Shaping a nanobody against a plant UvrABC system protein-like target

This site on a UvrABC system protein-like target from flowering plants (Mesangiospermae) mixes oily and charged side chains across helices and a strand. The chemical problem is to cover such a surface while making up for the water its polar groups lose. Both the complexes and the binding outcomes described here are computed predictions, not measurements.

Target sequence: MAHLRNSCYGEITPSVHSNVSIAGGGGVCMMSNTWKEEQHPSFITFISSFLRANSFRLNFVPISPDLIFNCGGLSVAFIFITNWDCHDTSPIFGRVQKLKGQFANLYVVVTLPTKEQKDSFGSSYFKYGMEFGRPIFVPVQDLEMGFEKIVKIAHARGVCKRQDIVSKLKDERERSVQGMDIFLKVVTSIPGIDNHDANALNQAIGSIEAIAKASKEFILESTDLSTDKAETITRFFRDPKFYLGPKII

Starting nanobody: QVQLVESGGGLVQAGDSLRLSCAASGLDFDDYVLGWFRQAPGREREFVASISWSGGRTYGTDSVKGRFAISRDNAKNTMYLQMNSLKPEDTAVYYCAALDLFPEGGLRDYWGQGTQVTVSS

Numbering runs sequentially along each chain, not by an antibody scheme. Every substitution is made in the binder, and each variant is compared with its parent, the best design so far.

What happens with Gly35→Leu and Leu107→Tyr? Gly35 in CDR1 grazes target Phe126, while Leu107 in CDR3 rests against target Phe121, Tyr125 and Pro139. The variant is predicted to bind far worse and is dropped. No reliable pose emerges, so crowding by either larger side chain is only a guess.

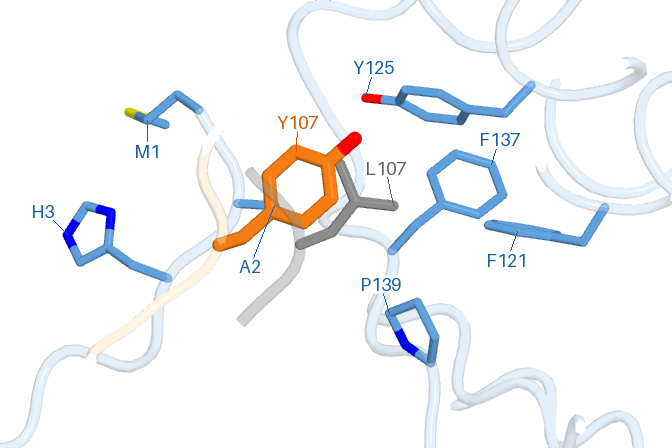
Leu107→Tyr is laid onto the parent's pose near target Phe121, Tyr125 and Pro139, with the old side chain gray, the new one orange and target residues blue. In every panel, a dashed line is a polar contact in that particular model; some don't hold up in repeat predictions, and the text doesn't count them.

How does Leu107→Tyr fare alongside Ser52→Thr? Ser52 in CDR2 lies against target Asp119, and Leu107 has the same nonpolar partners as before. The modelled interaction gets weaker, and the parent stays. Thr52 still meets Asp119, while Tyr107 hydrogen-bonds to target Tyr125 and touches Phe137 but leaves Phe121 and Pro139. Both tyrosine variants suggest that leucine fits this patch better, though neither isolates it.

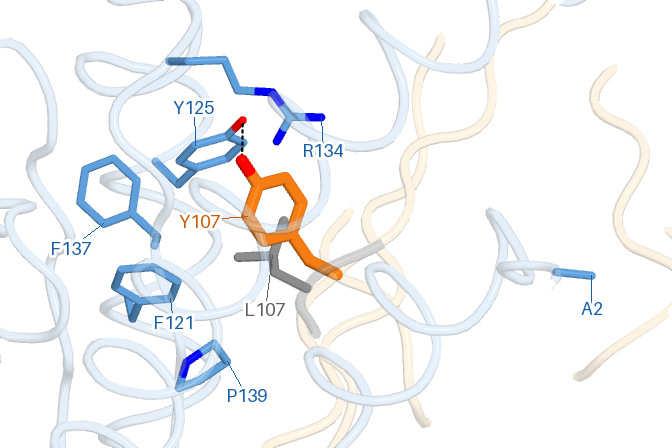
Leu107→Tyr appears with target Phe121, Tyr125, Phe137 and Pro139.

What do Val33→Ile and Gly55→Thr do together? Val33 in CDR1 touches target Gly122 and Phe126, and Gly55 in CDR2 has no steady partner. This variant is predicted to bind better and becomes the parent. Ile33 keeps valine's contacts, while Thr55 meets target Lys115 and hydrogen-bonds to Asp119. The pose shifts, and Asp119 also gains a hydrogen bond from binder Ser52 and a salt bridge from binder Arg57. That polar network may explain the gain, although neither substitution can be credited alone.

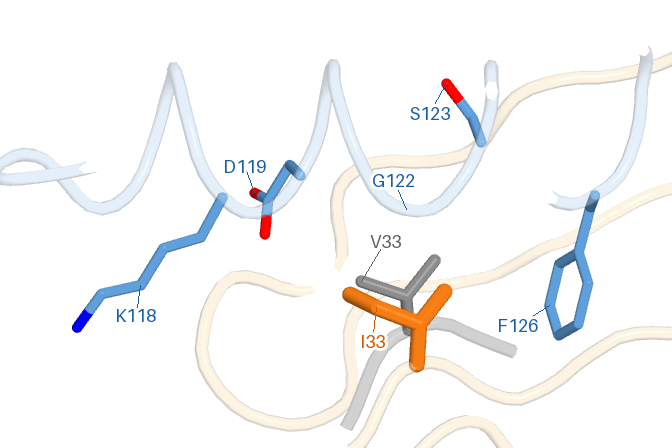
Val33→Ile is shown beside target Asp119, Gly122 and Phe126.

What follows from Ala97→Leu and Leu101→Glu in CDR3? Ala97 touches target Phe126, and Leu101 lies against target Lys118, Phe121 and Pro139. The modelled interaction gets much weaker, so neither is kept. There is no dependable pose to interpret. Glutamate could be costly to bury even near a lysine, or Leu97 could lack room.

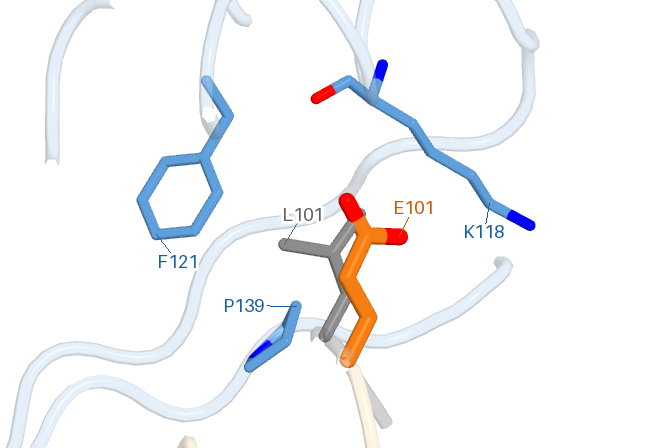
Leu101→Glu is drawn with target Lys118, Phe121 and Pro139.

What is the effect of Gly106→Tyr alone? This CDR3 glycine only brushes target Phe137 and Val138. Predicted binding is essentially unchanged, and the parent keeps glycine. Tyr106 reaches target Glu11, Tyr107, Ile136 and Val138 and hydrogen-bonds to the backbone of Ile12, while binder Phe37 loses target Met130. Added contacts need not bring a net gain.

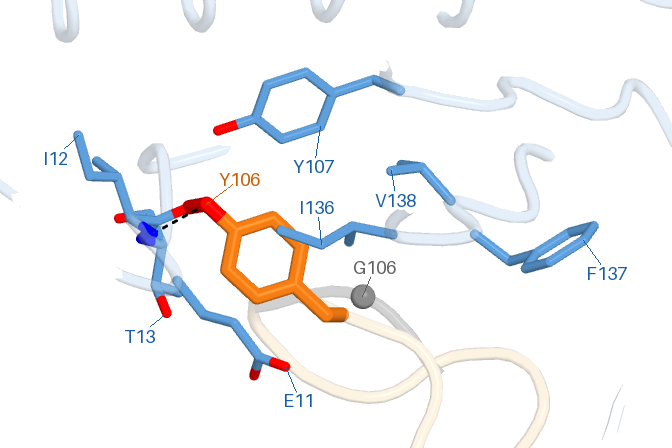
Gly106→Tyr sits among target Glu11, Ile12, Tyr107, Ile136 and Val138.

How does the design respond to Asp109→Val? Asp109 in CDR3 rests against target Met130. The modelled interaction gets stronger, and Val109 is carried forward. Valine touches the same methionine, probably suiting its oily side chain better than a water-seeking carboxylate does. The gain comes despite a lost backbone hydrogen bond between binder Leu107 and target Phe137.

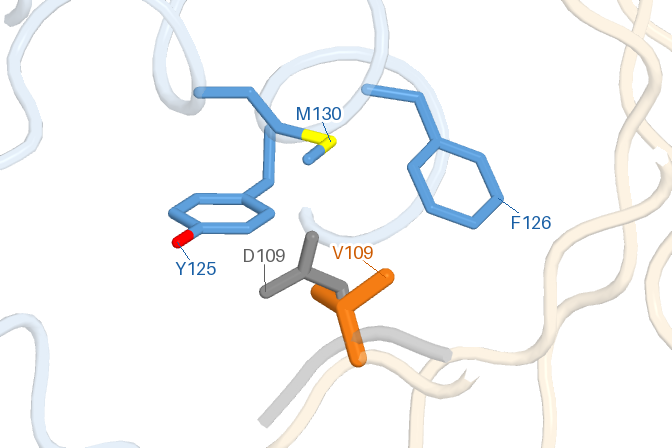
Asp109→Val is shown with target Tyr125, Phe126 and Met130.

What about Ile33→Met with Phe102→Leu? Ile33 now contacts target Asp119, Gly122 and Phe126, while Phe102 in CDR3 covers target Lys118, Pro139, Val140 and Gln141. The variant is predicted to bind better, and both substitutions pass into the parent. Met33 adds target Ser123, whereas Leu102 holds no lasting contact. Binder Asp31 gains a salt bridge to target Lys115, and binder Gly106 a backbone hydrogen bond to target Pro139. The benefit may come from the loops resettling, but the two substitutions cannot be separated.

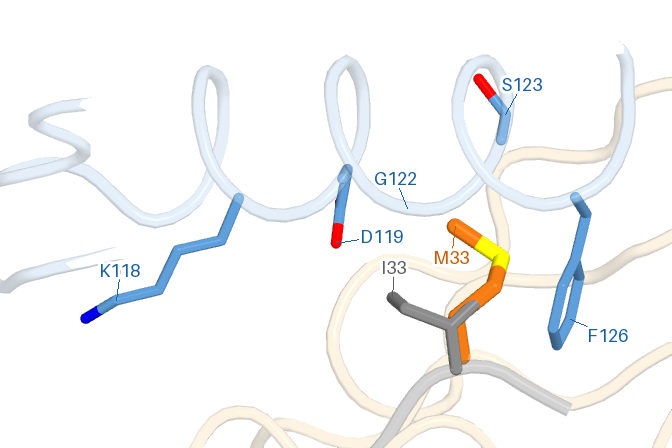
Ile33→Met appears beside target Asp119, Gly122, Ser123 and Phe126.

What comes of Gly105→Val and Val109→Tyr? Gly105 in CDR3 skims target Pro139, Val140, Met145 and Lys149, and Val109 touches target Met130. Predicted binding is far worse, and the parent stands. Val105 finds no steady partner, while Tyr109 keeps Met130 and hydrogen-bonds to the target backbone at Tyr125 and Phe126. The pose shifts, costing binder Asp31 its salt bridge, Leu99 its contact with target Gly122 and Leu101 its contact with target Phe121. Bulk at either site may displace the binder.

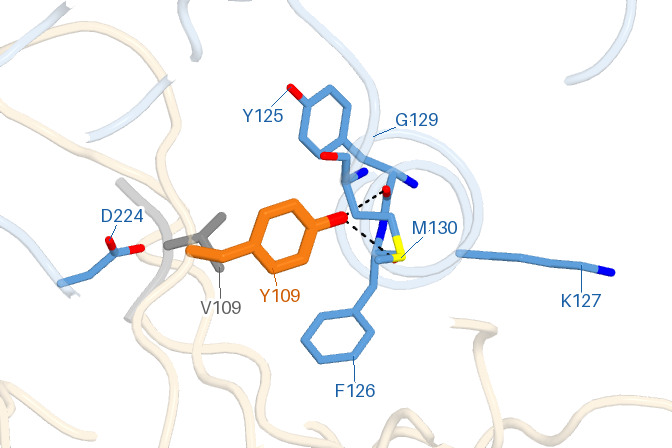
Val109→Tyr is shown near target Tyr125, Phe126 and Met130, with the parent laid onto the variant's pose.

How do Gly35→Arg and Tyr59→Met fare? Gly35 lies just within reach of target Phe126, and Tyr59 in CDR2 leans on target Ser123. The modelled interaction gets much weaker, and both are discarded. No trustworthy pose results, as happened with leucine at position 35. That hints at little room there, though each variant carries a second substitution.

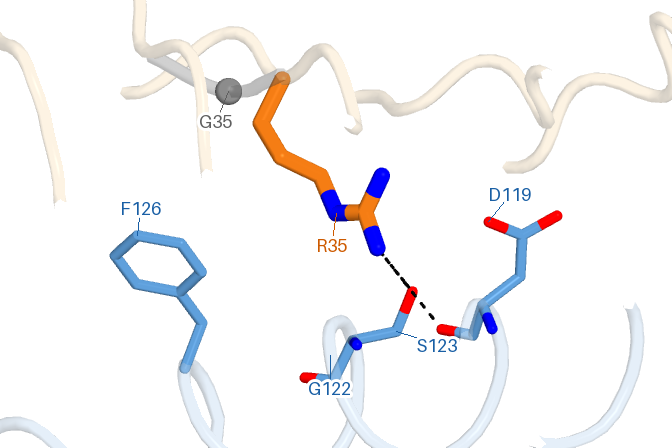
Gly35→Arg is drawn with target Gly122, Ser123 and Phe126.

What happens with Met33→Thr and Tyr59→Thr? Met33 spans target Asp119, Gly122, Ser123 and Phe126, and Tyr59 also touches Ser123. The variant is predicted to bind about as well, so the parent is retained. Thr33 keeps Gly122 and Phe126, and Thr59 meets target Lys127. Binder Val109 gains target Phe126, perhaps helping to offset the loss of binder Asp31's salt bridge. Methionine's length appears dispensable in this pairing.

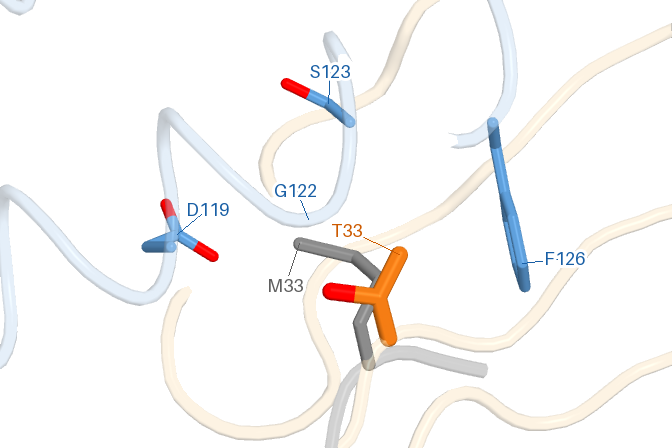
Met33→Thr appears with target Asp119, Gly122, Ser123 and Phe126.

What does Leu101→Asp do by itself? Leu101 sits against target Lys118, Phe121 and Pro139. The modelled interaction gets weaker, and leucine stays. Asp101 only grazes Pro139, which also loses its backbone hydrogen bond to binder Gly106. A short, charged side chain probably cannot replace leucine's nonpolar surface, and no salt bridge to Lys118 appears in compensation.

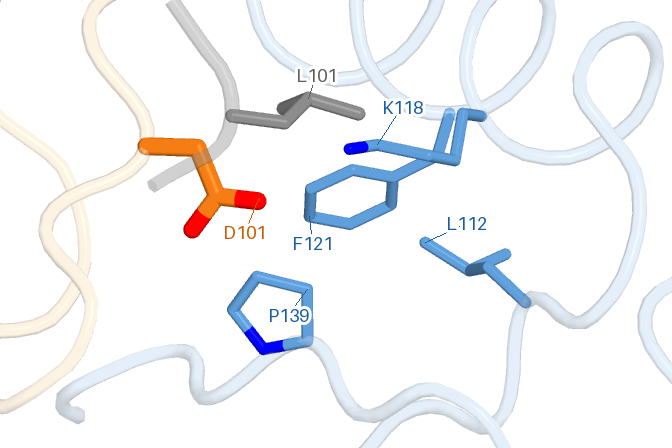
Leu101→Asp is shown among target Leu112, Lys118, Phe121 and Pro139.

What results from Asp31→Asn with Leu99→Trp? Asp31 in CDR1 forms the salt bridge to target Lys115, and Leu99 in CDR3 contacts target Gly122, Tyr125 and Phe126. This variant is predicted to bind far worse and is set aside. Neutral Asn31 hardly reaches Lys115, Trp99 loses Tyr125, and the shifted pose takes binder Met33 off Gly122 and Phe126. The large indole may pry the surfaces apart, though the lost charge could also matter.

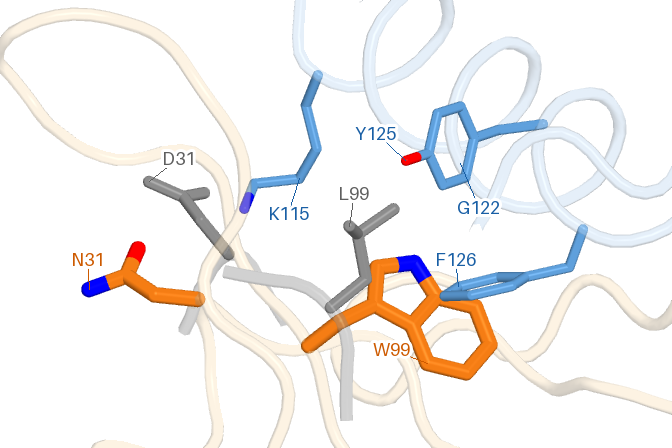
Leu99→Trp and Asp31→Asn are drawn with target Lys115, Gly122, Tyr125 and Phe126.

How do Leu101→Gln and Gly105→Lys affect the design? Leu101 covers target Lys118, Phe121 and Pro139, while Gly105 lightly touches target Pro139, Val140, Met145 and Lys149. The variant is predicted to bind worse, leaving the parent in place. Gln101 hydrogen-bonds to the backbone of Lys118 but gives up Phe121 and Pro139. Lys105 has no stable contact, and binder Gly106 loses its backbone bond. As with the acids, a polar side chain seems ill suited to position 101, although Lys105 may contribute.

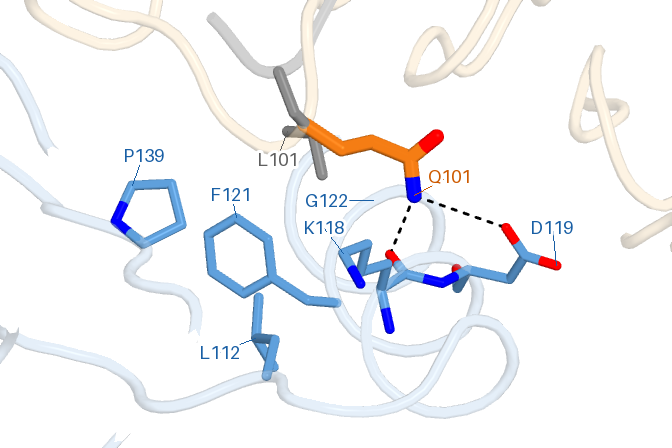
Leu101→Gln appears beside target Lys118, Phe121 and Pro139.

What do Arg57→Asn and Gly105→Trp bring? Arg57 in CDR2 forms a salt bridge with target Asp119, and Gly105 skims the surface around target Pro139. The modelled interaction gets weaker, and neither is adopted. Asn57 offers Asp119 only a hydrogen bond, and Trp105 settles on no partner. Binder Leu101 loses target Phe121 and Pro139, and Gly106 again loses its backbone bond. Either the missing charge or a reshaped CDR3 could be responsible.

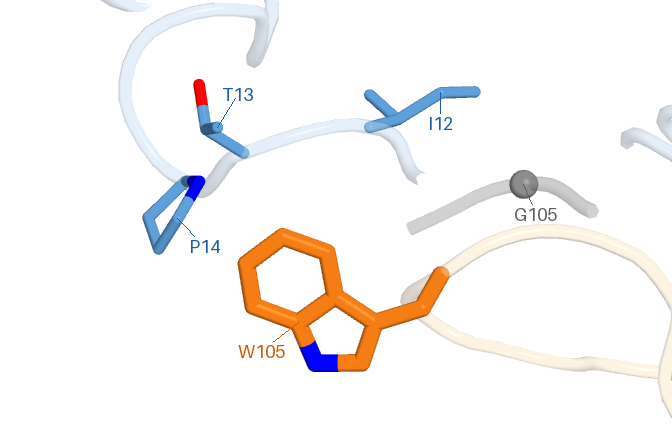
Gly105→Trp is shown near target Ile12, Thr13 and Pro14, with the parent laid onto the variant's pose.

The best design overall carries Val33→Met, Gly55→Thr, Phe102→Leu and Asp109→Val. It is predicted to bind far better than the starting nanobody, with a confidently modelled interface.

Final sequence: QVQLVESGGGLVQAGDSLRLSCAASGLDFDDYMLGWFRQAPGREREFVASISWSTGRTYGTDSVKGRFAISRDNAKNTMYLQMNSLKPEDTAVYYCAALDLLPEGGLRVYWGQGTQVTVSS

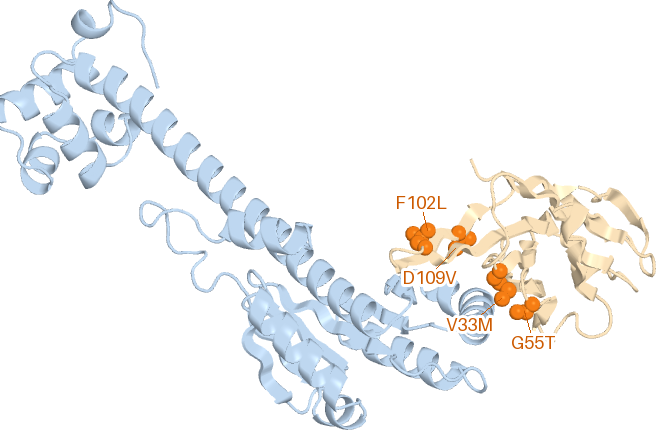
The whole final complex shows the target in pale blue and the binder in pale orange, with side chains that differ from the start as orange spheres.

The predictions favor a nonpolar core with a polar edge. Binder Met33, Phe37, Phe47 and Leu99 surround target Phe126, with some latitude in size at position 33. Binder Val109 and Trp111 meet target Met130, where valine is preferred to aspartate. Leucines at binder positions 101 and 107 cover target Phe121 and Pro139. At the edge, binder Ser52, Thr55 and Arg57 offer hydroxyls and a positive charge to target Asp119, and binder Asp31 pairs with target Lys115.

The predictions disfavor polar side chains at binder position 101, most clearly aspartate. On the less certain evidence of paired substitutions, they also favor keeping glycine at 35 and 105 and avoiding extra bulk at 97, 99, 107 and 109.